# Reading a nanobody interface on valyl-tRNA synthetase

The target is valyl-tRNA synthetase, possibly a single domain of it: MIKQMTIALMLIAPGVLASQVDDTNNSIVEYATRTAKDYCHPSNTECVIEFSSKITAAFKDGQNDVEHRRMKEKTLSKRYEQRLNVTECVPSDKKYKEICASMVDRLVDSYNRGLNSK

The starting nanobody, numbered sequentially along the chain: EVQLVESGGGLVQPGGSLTLSCAASGFPFNSSWMAWYRQAPGKKRELVAGILANVLIVYMDSVKGRFTISRDNAKNSVYLQMNSLRAEDTAVYYCATLLYRGYIARYVWGQGTLVTVSS

Computed backbone of the complex, before any changes:
Amino acid sequence: MIKQMTIALMLIAPGVLASQVDDTNNSIVEYATRTAKDYCHPSNTECVIEFSSKITAAFKDGQNDVEHRRMKEKTLSKRYEQRLNVTECVPSDKKYKEICASMVDRLVDSYNRGLNSK
Amino acid sequence: EVQLVESGGGLVQPGGSLTLSCAASGFPFNSSWMAWYRQAPGKKRELVAGILANVLIVYMDSVKGRFTISRDNAKNSVYLQMNSLRAEDTAVYYCATLLYRGYIARYVWGQGTLVTVSS
């Protein structure tokens, strides 16, 4: 009981939860934006917009897959990675193979975050 | 079916203000990139402002400080508040989003709303 009084005095109450749904999306987009700025040249706004959107979409794919599929997370993650490799990396020039693998790793990490968010 | 419906365009005098609205449906609005583009006669369509959640917000240089993009996730709507309007802001304004299908990004566009800035 005493710990709750101390928390109430020092913190804004959790009762501001009506906006928490937006805060969850903001948290994922903050992660996505930082990741995209690390991957893209910081001045390449188009790359940052598109990759931030891709990372955010991968997170949402993970959320949807855990909700609508009965497969285990490990299997879902491997299938997602394989599909990304086929669609994003197989068409690419072989000299870009390492860069493409780095992109896929970041997208799979975001997908896994989505699988684990519920 | 994805739909983007713009409204709020019209005729205003230089220095005036307008608010554009875009009602969205048929896709995961809260986590999607939303943007306003504009196209003046004889010119290429150009990004005016864009927003991803309330985190990544982009403005073209000529509208910084005059225009504000915002979103209302409860109404699935995005807004463009345009202040200190100039003649060169005259254009058709389009609402747009970036959607993925098979890991390929594709822009989806509204029909546009005309903004005319004239005396």
């Amino acid at each position: 009981m005493i710990k709750q009084m101390t928390i109430a005095l020092m913190l804004i109450a959790p009762g501001v939860l009506a906006s928490q749904v937006d805060d969850t999306n903001n948290s994922i987009v903050e992660y996505a934006t930082r990741t995209a700025k690390d991957y893209c040249h910081p001045s390449n706004t188009e790359c940052v917009i598109e990759f931030s959107s891709k990372i955010t979409a991968a997170f949402k794919d993970g959320q949807n897959d855990v909700e609508h599929r009965r497969m285990k997370e490990k299997t879902l993650s491997k299938r997602y990675e394989q599909r990304l490799n086929v669609t994003e990396c197989v068409p690419s020039d072989k000299k870009y193979k390492e860069i493409c693998a780095s992109m896929v790793d970041r997208l799979v990490d975001s997908y896994n975050r989505g699988l684990n968010s519920k | 079916e994805v739909q983007l419906v713009e409204s709020g365009g019209g005729l205003v005098q230089p220095g005036g203000s307008l608010t554009l609205s875009c009602a969205a449906s048929g896709f995961p609005f809260n986590s999607s990139w939303m943007a306003w583009y504009r196209q003046a006669p004889g010119k290429k369509r150009e990004l005016v402002a864009g927003i991803l959640a309330n985190v990544l917000i982009v403005y073209m240089d000529s509208v910084k400080g005059r225009f504000t993009i915002s979103r209302d996730n409860a109404k699935n709507s995005v807004y463009l508040q345009m202040n200190s309007l100039r003649a060169e802001d005259t254009a058709v304004y389009y609402c747009a989003t970036l959607l993925y299908r098979g890991y390929i990004a594709r822009y989806v566009w509204g029909q546009g709303t005309l903004v005319t800035v004239s005396s």

All structures and binding effects here are model predictions, and experiments might show something different.

## Design 1: V55E/Y100Q

Does V55E/Y100Q reduce the binder's affinity for the target? Yes, predicted affinity falls sharply. In the starting design, Val55 in CDR2 rests against target Asn26, Val29 and Glu30. Tyr100 in CDR3 lies along target Ser53, Lys54 and Ala57 and hydrogen-bonds to that helix's backbone. Polar replacements may suit these surfaces poorly, but the variant cannot be placed reliably. The start remains the current lead.

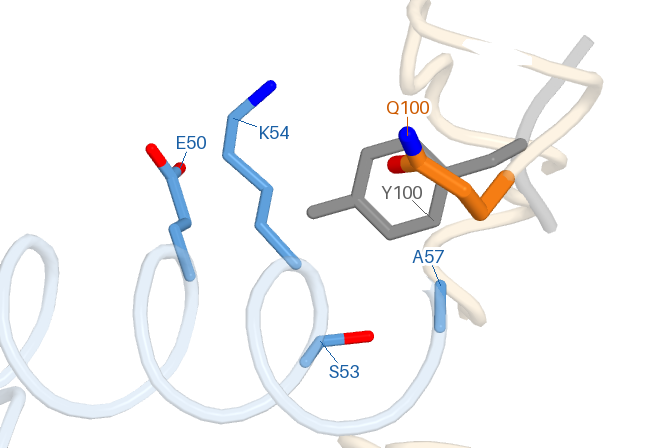
Y100Q beside target Glu50, Ser53, Lys54 and Ala57, with the old side chain gray, the new one orange and target residues blue. Each close-up shows one of several predicted models, with close polar atoms joined by dashes; a bond that most other predictions lack is treated as absent in the text.

## Design 2: A53V/Y103G

Is the effect of A53V/Y103G on affinity positive, negative, or null? Negative, in the prediction. Binder Ala53 touches target Val29, while binder Tyr103 meets target Tyr80, Arg83, Leu84 and Thr87. Valine could crowd CDR2, and glycine strips a large side chain from CDR3. With no dependable pose, either explanation stays open.

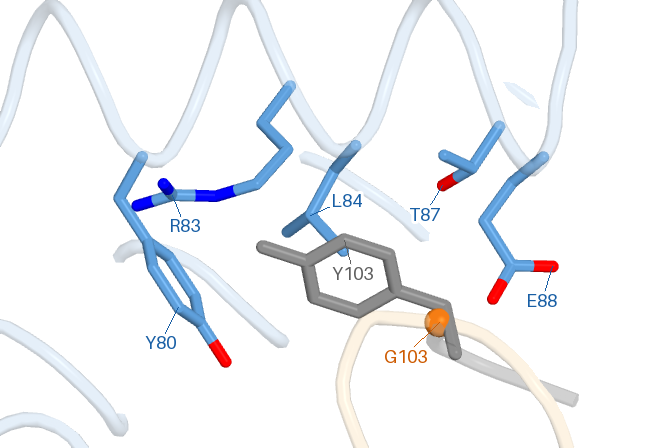
Y103G near target Tyr80, Arg83, Leu84 and Thr87.

## Design 3: I104F/A105S

Is I104F/A105S a gain-of-affinity change? Yes, predicted affinity improves, and this becomes the current lead. One CDR3 position gains an aromatic ring and its neighbor a hydroxyl. Neither touches the target consistently before or after, so the contacts do not explain the gain.

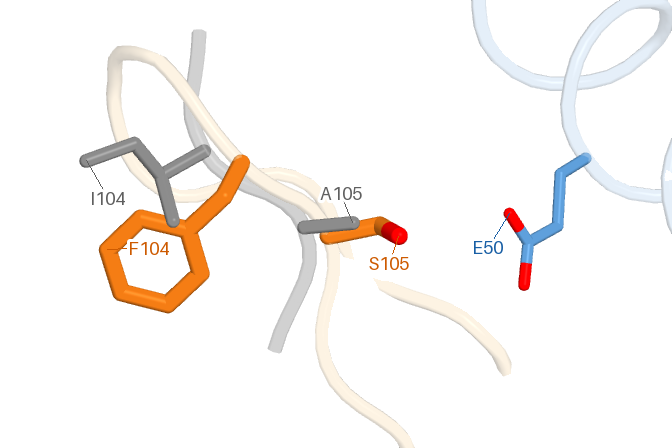
I104F and A105S with target Glu50.

## Design 4: L52I/A53T

Does L52I/A53T weaken binding? Yes, modelled affinity drops steeply, and no convincing complex emerges. In the current lead, CDR2 residues Leu52 and Ala53 both touch target Val29, and Leu52 also reaches target Ser52. Isoleucine and threonine branch close to the backbone, which may fit badly against these helices.

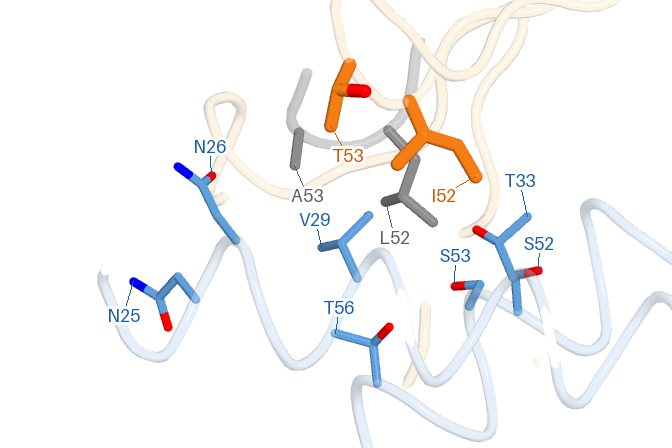
L52I and A53T among target Asn25, Val29 and Ser52.

## Design 5: L56N/G102Q

Does L56N/G102Q move affinity up, down, or nowhere? Far down, by prediction. Binder Leu56 only grazes target Thr33, Val48, Ile49 and Ser52, and binder Gly102 has no lasting contact. Asparagine may be too polar for that largely hydrophobic patch, or CDR3 may need glycine's flexibility. The variant's placement is too uncertain to say.

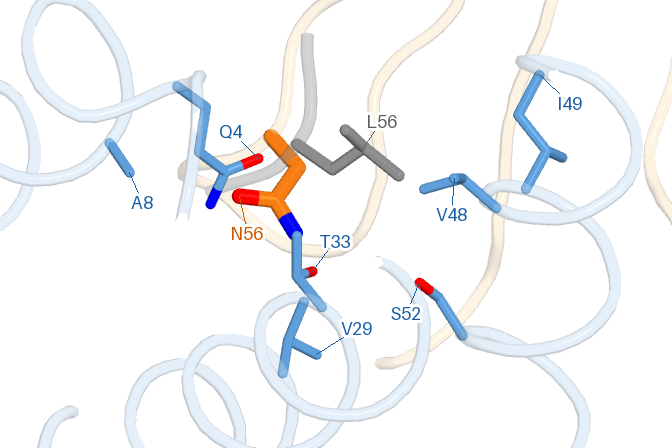
L56N laid onto the earlier pose, near target Thr33, Val48, Ile49 and Ser52.

## Design 6: V55I/I57K

Does V55I/I57K bring a gain in affinity? No, it greatly reduces predicted affinity and leaves the binding mode unresolved. Binder Val55 sits against target Asn26, Val29 and Glu30, where even an extra carbon might crowd. Binder Ile57 merely brushes target Ile7, but the charge that lysine brings could also matter.

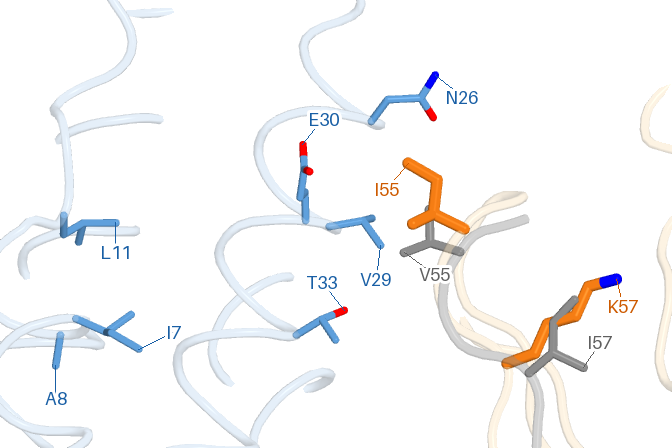
V55I and I57K with target Ile7, Asn26, Val29 and Glu30.

## Design 7: L56R/Y103W

Does L56R/Y103W reduce affinity? Yes, computed affinity is far lower, with no trustworthy pose. Arginine brings a long, charged side chain to where binder Leu56 skims target Val48 and Ile49. Tryptophan enlarges binder Tyr103, which in the current lead touches target Thr87. Either could plausibly disturb the fit.

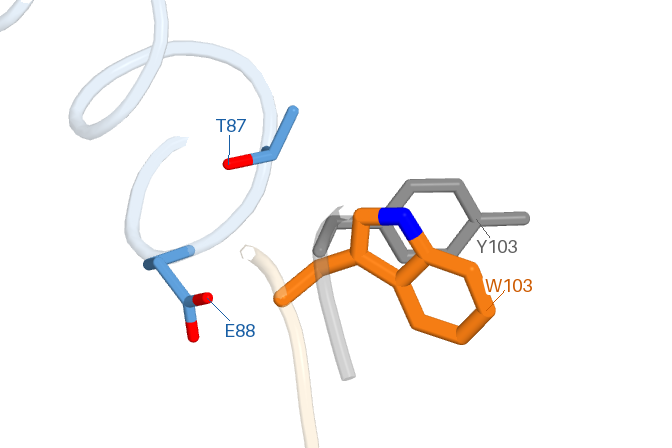
Y103W laid onto the earlier pose, beside target Thr87 and Glu88.

## Design 8: I57M/Y100W

Is the effect of I57M/Y100W positive, negative, or null? Strongly negative for predicted affinity, and the complex is poorly defined. Tryptophan lacks the hydroxyl of binder Tyr100 and may be too bulky beside target Ser53, Lys54 and Ala57. Binder Ile57 has only a glancing contact with target Ile7, yet its mutation cannot be excluded as a cause.

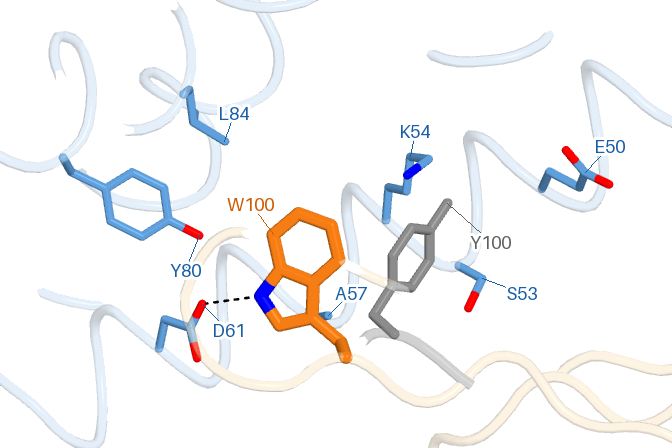
Y100W near target Glu50, Ser53, Lys54 and Ala57.

## Design 9: N54L/Y100L

Is N54L/Y100L a gain-of-affinity pair? Yes, predicted affinity improves greatly, giving a new current lead. Binder Asn54 hardly reaches target Asn26, whereas Leu54 forms a backbone hydrogen bond with it. Binder Leu100 stays against target Ser53 and Lys54 but gives up tyrosine's hydrogen bonds to the Glu50 and Lys54 backbone, so those appear dispensable.

The pose also shifts: binder Tyr103 meets target Glu88, and binder Ser105 hydrogen-bonds to target Glu50. The gain may come from this reseating, and neither mutation can claim it alone.

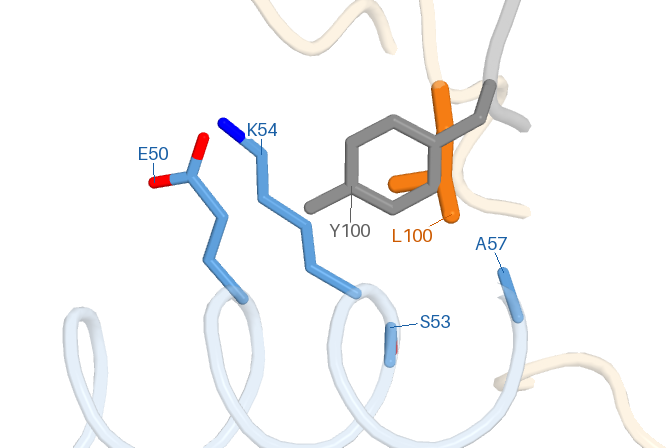
Y100L beside target Glu50, Ser53, Lys54 and Ala57.

## Design 10: V55T/Y59L

Does V55T/Y59L cost the binder affinity? Yes, the predicted loss is large, and the variant finds no reliable placement. Threonine keeps the shape of binder Val55 but swaps a methyl for a hydroxyl, probably a poor trade beside target Val29. Binder Tyr59 has no persistent target contact, though it might support the nanobody's own structure.

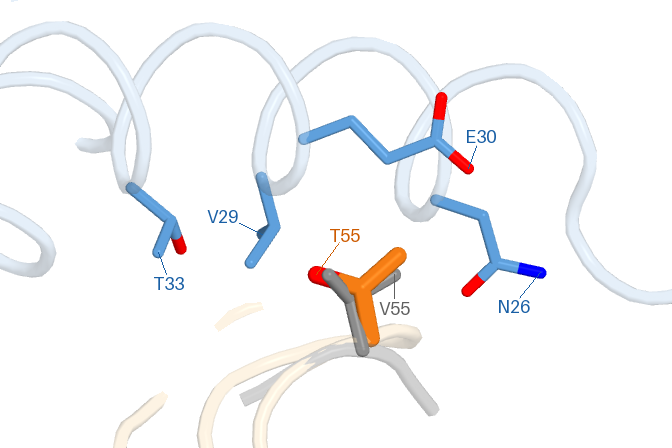
V55T laid onto the earlier pose, with target Asn26, Val29, Glu30 and Thr33.

## Design 11: L100V/Y103M

Is the effect of L100V/Y103M on affinity positive, negative, or null? Positive, as modelled, and both mutations join the current lead. Binder Val100 touches target Ala57 as well as Ser53 and Lys54. Before the change, binder Tyr103 lies against target Glu88, Val90 and Pro91, with a backbone hydrogen bond to Thr87.

In a shifted pose, binder Met103 nestles among target Glu88, Cys89, Cys100, Met103, Val104 and Leu107, making backbone hydrogen bonds to Lys54 and Glu88. Binder Phe104 now reaches target Glu88, while binder Ser105 loses its bond to Glu50. Flexible, nonpolar methionine seems well suited to this mostly hydrophobic pocket, although valine may share the credit.

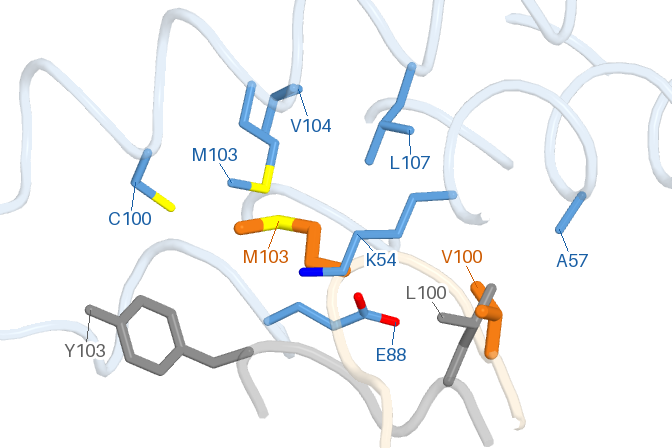
Y103M and L100V, with the old binder laid onto the new pose, near target Lys54, Ala57, Glu88, Cys100, Met103, Val104 and Leu107.

## Design 12: L54F/Y59K

Does L54F/Y59K gain affinity? No, predicted affinity is about unchanged, so the current lead stands. Binder Phe54 keeps the backbone hydrogen bond to target Asn26 and adds packing against Gln20, Asp23 and Asn26. Binder position 59 stays out of steady contact. The pose shifts and picks up contacts elsewhere too, a reminder that more contact need not mean a better design.

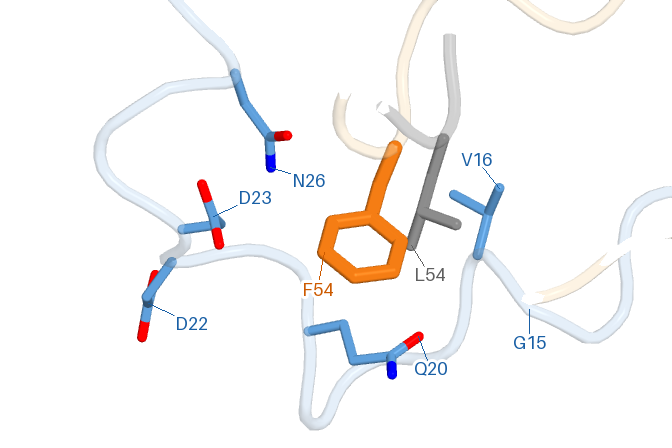
L54F near target Gln20, Asp23 and Asn26.

## Design 13: V55K/I57M

Does V55K/I57M reduce affinity? Yes, it is expected to fall a long way. Binder Lys55 retains target Val29 but loses valine's contacts with Asn26 and Glu30, while position 57 has no stable contact either way. Elsewhere, binder Val58 leaves target Thr45, and binder Met103 loses Cys89 and its bond to Glu88. Lysine forms no salt bridge with nearby Glu30, suggesting that shape matters more here than opposite charge.

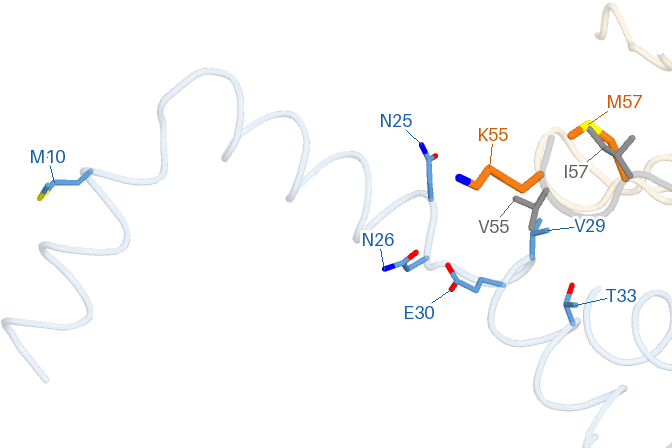
V55K and I57M with target Asn26, Val29 and Glu30.

## Design 14: M103D/S105K

Is M103D/S105K positive, negative, or neutral for affinity? Heavily negative, the prediction says. The pose shifts, and binder Asp103 touches only target Thr87 and Glu88, leaving the hydrophobic pocket, where burying a charge would be costly. Binder Phe104 also loses Glu88. Binder Lys105 gains a salt bridge with target Glu50, which serine only skirts, but this does not rescue the pair.

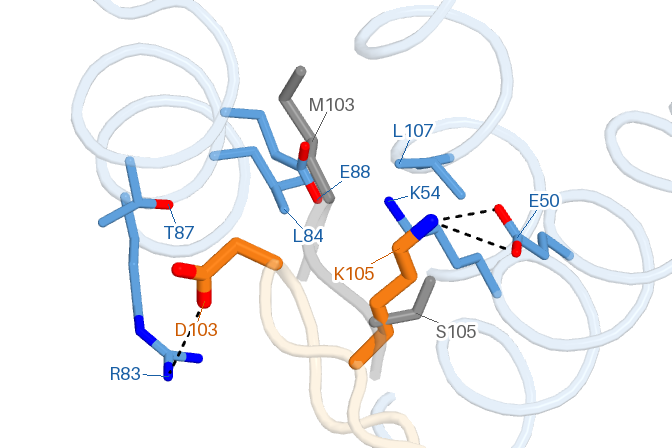
M103D and S105K near target Glu50, Thr87, Glu88 and Leu107.

## Design 15: Y59S/V100I

Is Y59S/V100I a gain-of-affinity change? No, computed affinity stays about level, and the current lead is kept. Binder Ile100 touches target Ser53, Lys54 and Ala57 just as valine does, suggesting room for either. Binder Ser59 faintly contacts target Met5 and Thr6, and binder Val58 gains target Ile49, without evident benefit.

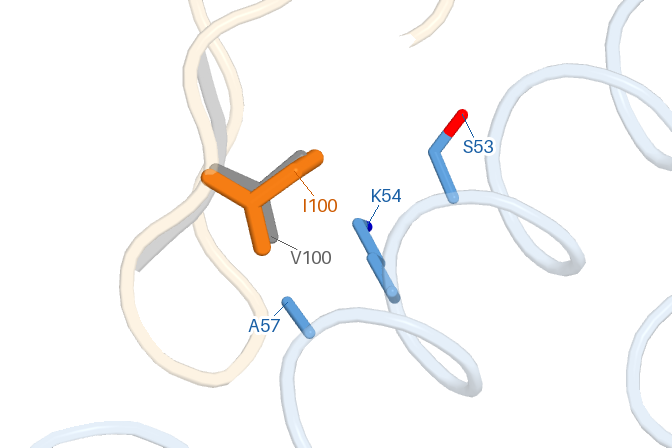
V100I beside target Ser53, Lys54 and Ala57.

## Design 16: L56S/Y59V

Does L56S/Y59V weaken binding? Yes, predicted binding is much weaker. In the current lead, Leu56 leans on target Ile49, and serine trades that for a hydrogen bond to target Thr33. Binder Met103 also loses Cys89 and its bond to Glu88. Because binder position 59 stays off the target and accepts other residues in designs 12 and 15, losing leucine is the likelier cause.

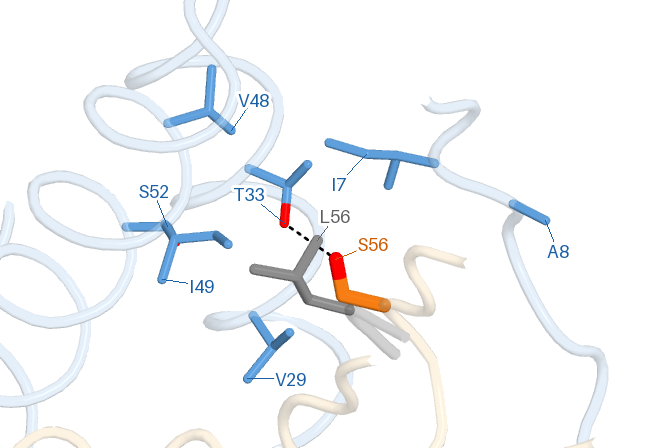
L56S among target Thr33, Val48, Ile49 and Ser52.

## Design 17: V100T/R101Y

Is the effect of V100T/R101Y positive, negative, or null? Negative, with a large drop in modelled affinity. Binder Thr100 loses target Ala57, and Tyr101 lacks arginine's light touch on target Glu88. As the pose shifts, some contacts form, but binder Leu52 leaves target Ser52 and binder Met103 loses its bond to Glu88. Polarity at position 100 may be responsible, though removing arginine could also count.

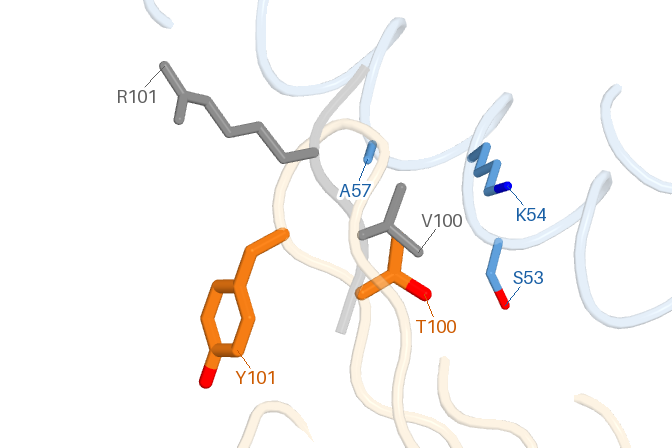
V100T and R101Y with target Ser53, Lys54 and Ala57.

## Design 18: N30Y/L52I

Does N30Y/L52I improve affinity? No, it lowers predicted affinity. In a shifted pose, Tyr30 in CDR1 settles against target Asn25, which asparagine scarcely reaches. Binder Ile52 keeps target Val29 but loses Ser52. Together with design 4, this hints that leucine's shape fits better, although L52I is never tested alone.

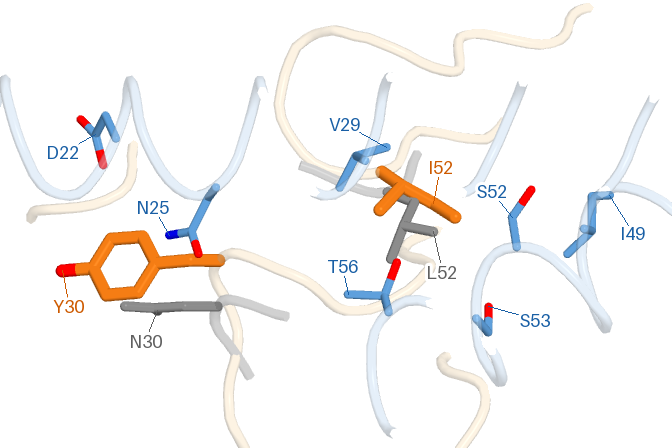
L52I and N30Y near target Asn25, Val29 and Ser52.

## Design 19: I57E/S105G

Does I57E/S105G reduce the binder's affinity? Yes, predicted affinity decreases sharply. Binder position 57 has no steady contact before or after. Gly105 gives up serine's faint contacts with target Glu50 and Lys54, and binder Met103 loses target Cys100. These small changes do not readily explain so large a loss.

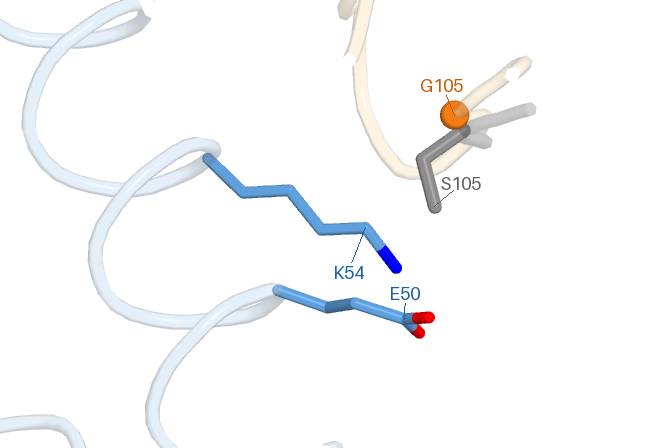
S105G beside target Glu50 and Lys54.

## What this target wants from a binder

Design 11 is the best overall, with far better predicted binding than the start. It carries N54L/Y100V/Y103M/I104F/A105S: EVQLVESGGGLVQPGGSLTLSCAASGFPFNSSWMAWYRQAPGKKRELVAGILALVLIVYMDSVKGRFTISRDNAKNSVYLQMNSLRAEDTAVYYCATLLVRGMFSRYVWGQGTLVTVSS

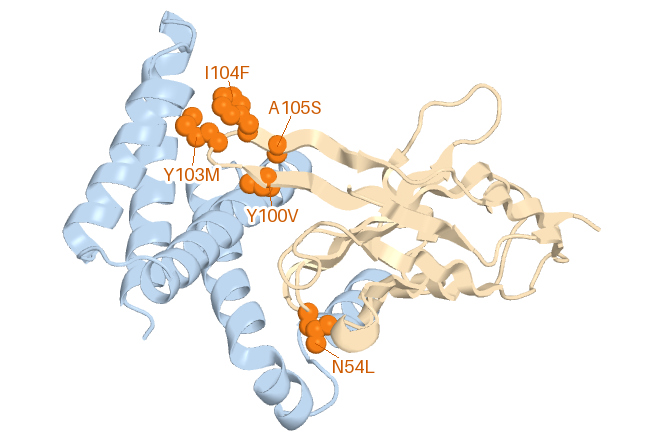
The final complex, with the target pale blue, the binder pale orange and side chains that differ from the start as orange spheres.

The predictions favor closely fitting nonpolar side chains against the target's helices, though paired mutations make each preference an inference. In CDR2, they favor Leu52, a small Ala53 and Val55 around target Val29, and Leu56 against target Ile49. Binder position 54 keeps its backbone hydrogen bond to target Asn26 as either leucine or phenylalanine.

In CDR3, they favor an aliphatic residue such as valine or isoleucine at 100, and methionine at 103 for the pocket lined by target Cys100, Met103, Val104 and Leu107. Binder Ser31, Trp33, Val58, Leu98 and Phe104 complete the interface.

The predictions argue against polar or charged residues at binder positions 55, 56 and 100, tryptophan at 100, and aspartate at 103. Every design that alters Val55 or Ile57 fares far worse, even though Ile57 hardly meets the target. A new hydrogen bond or salt bridge appears to be a poor exchange for lost hydrophobic packing.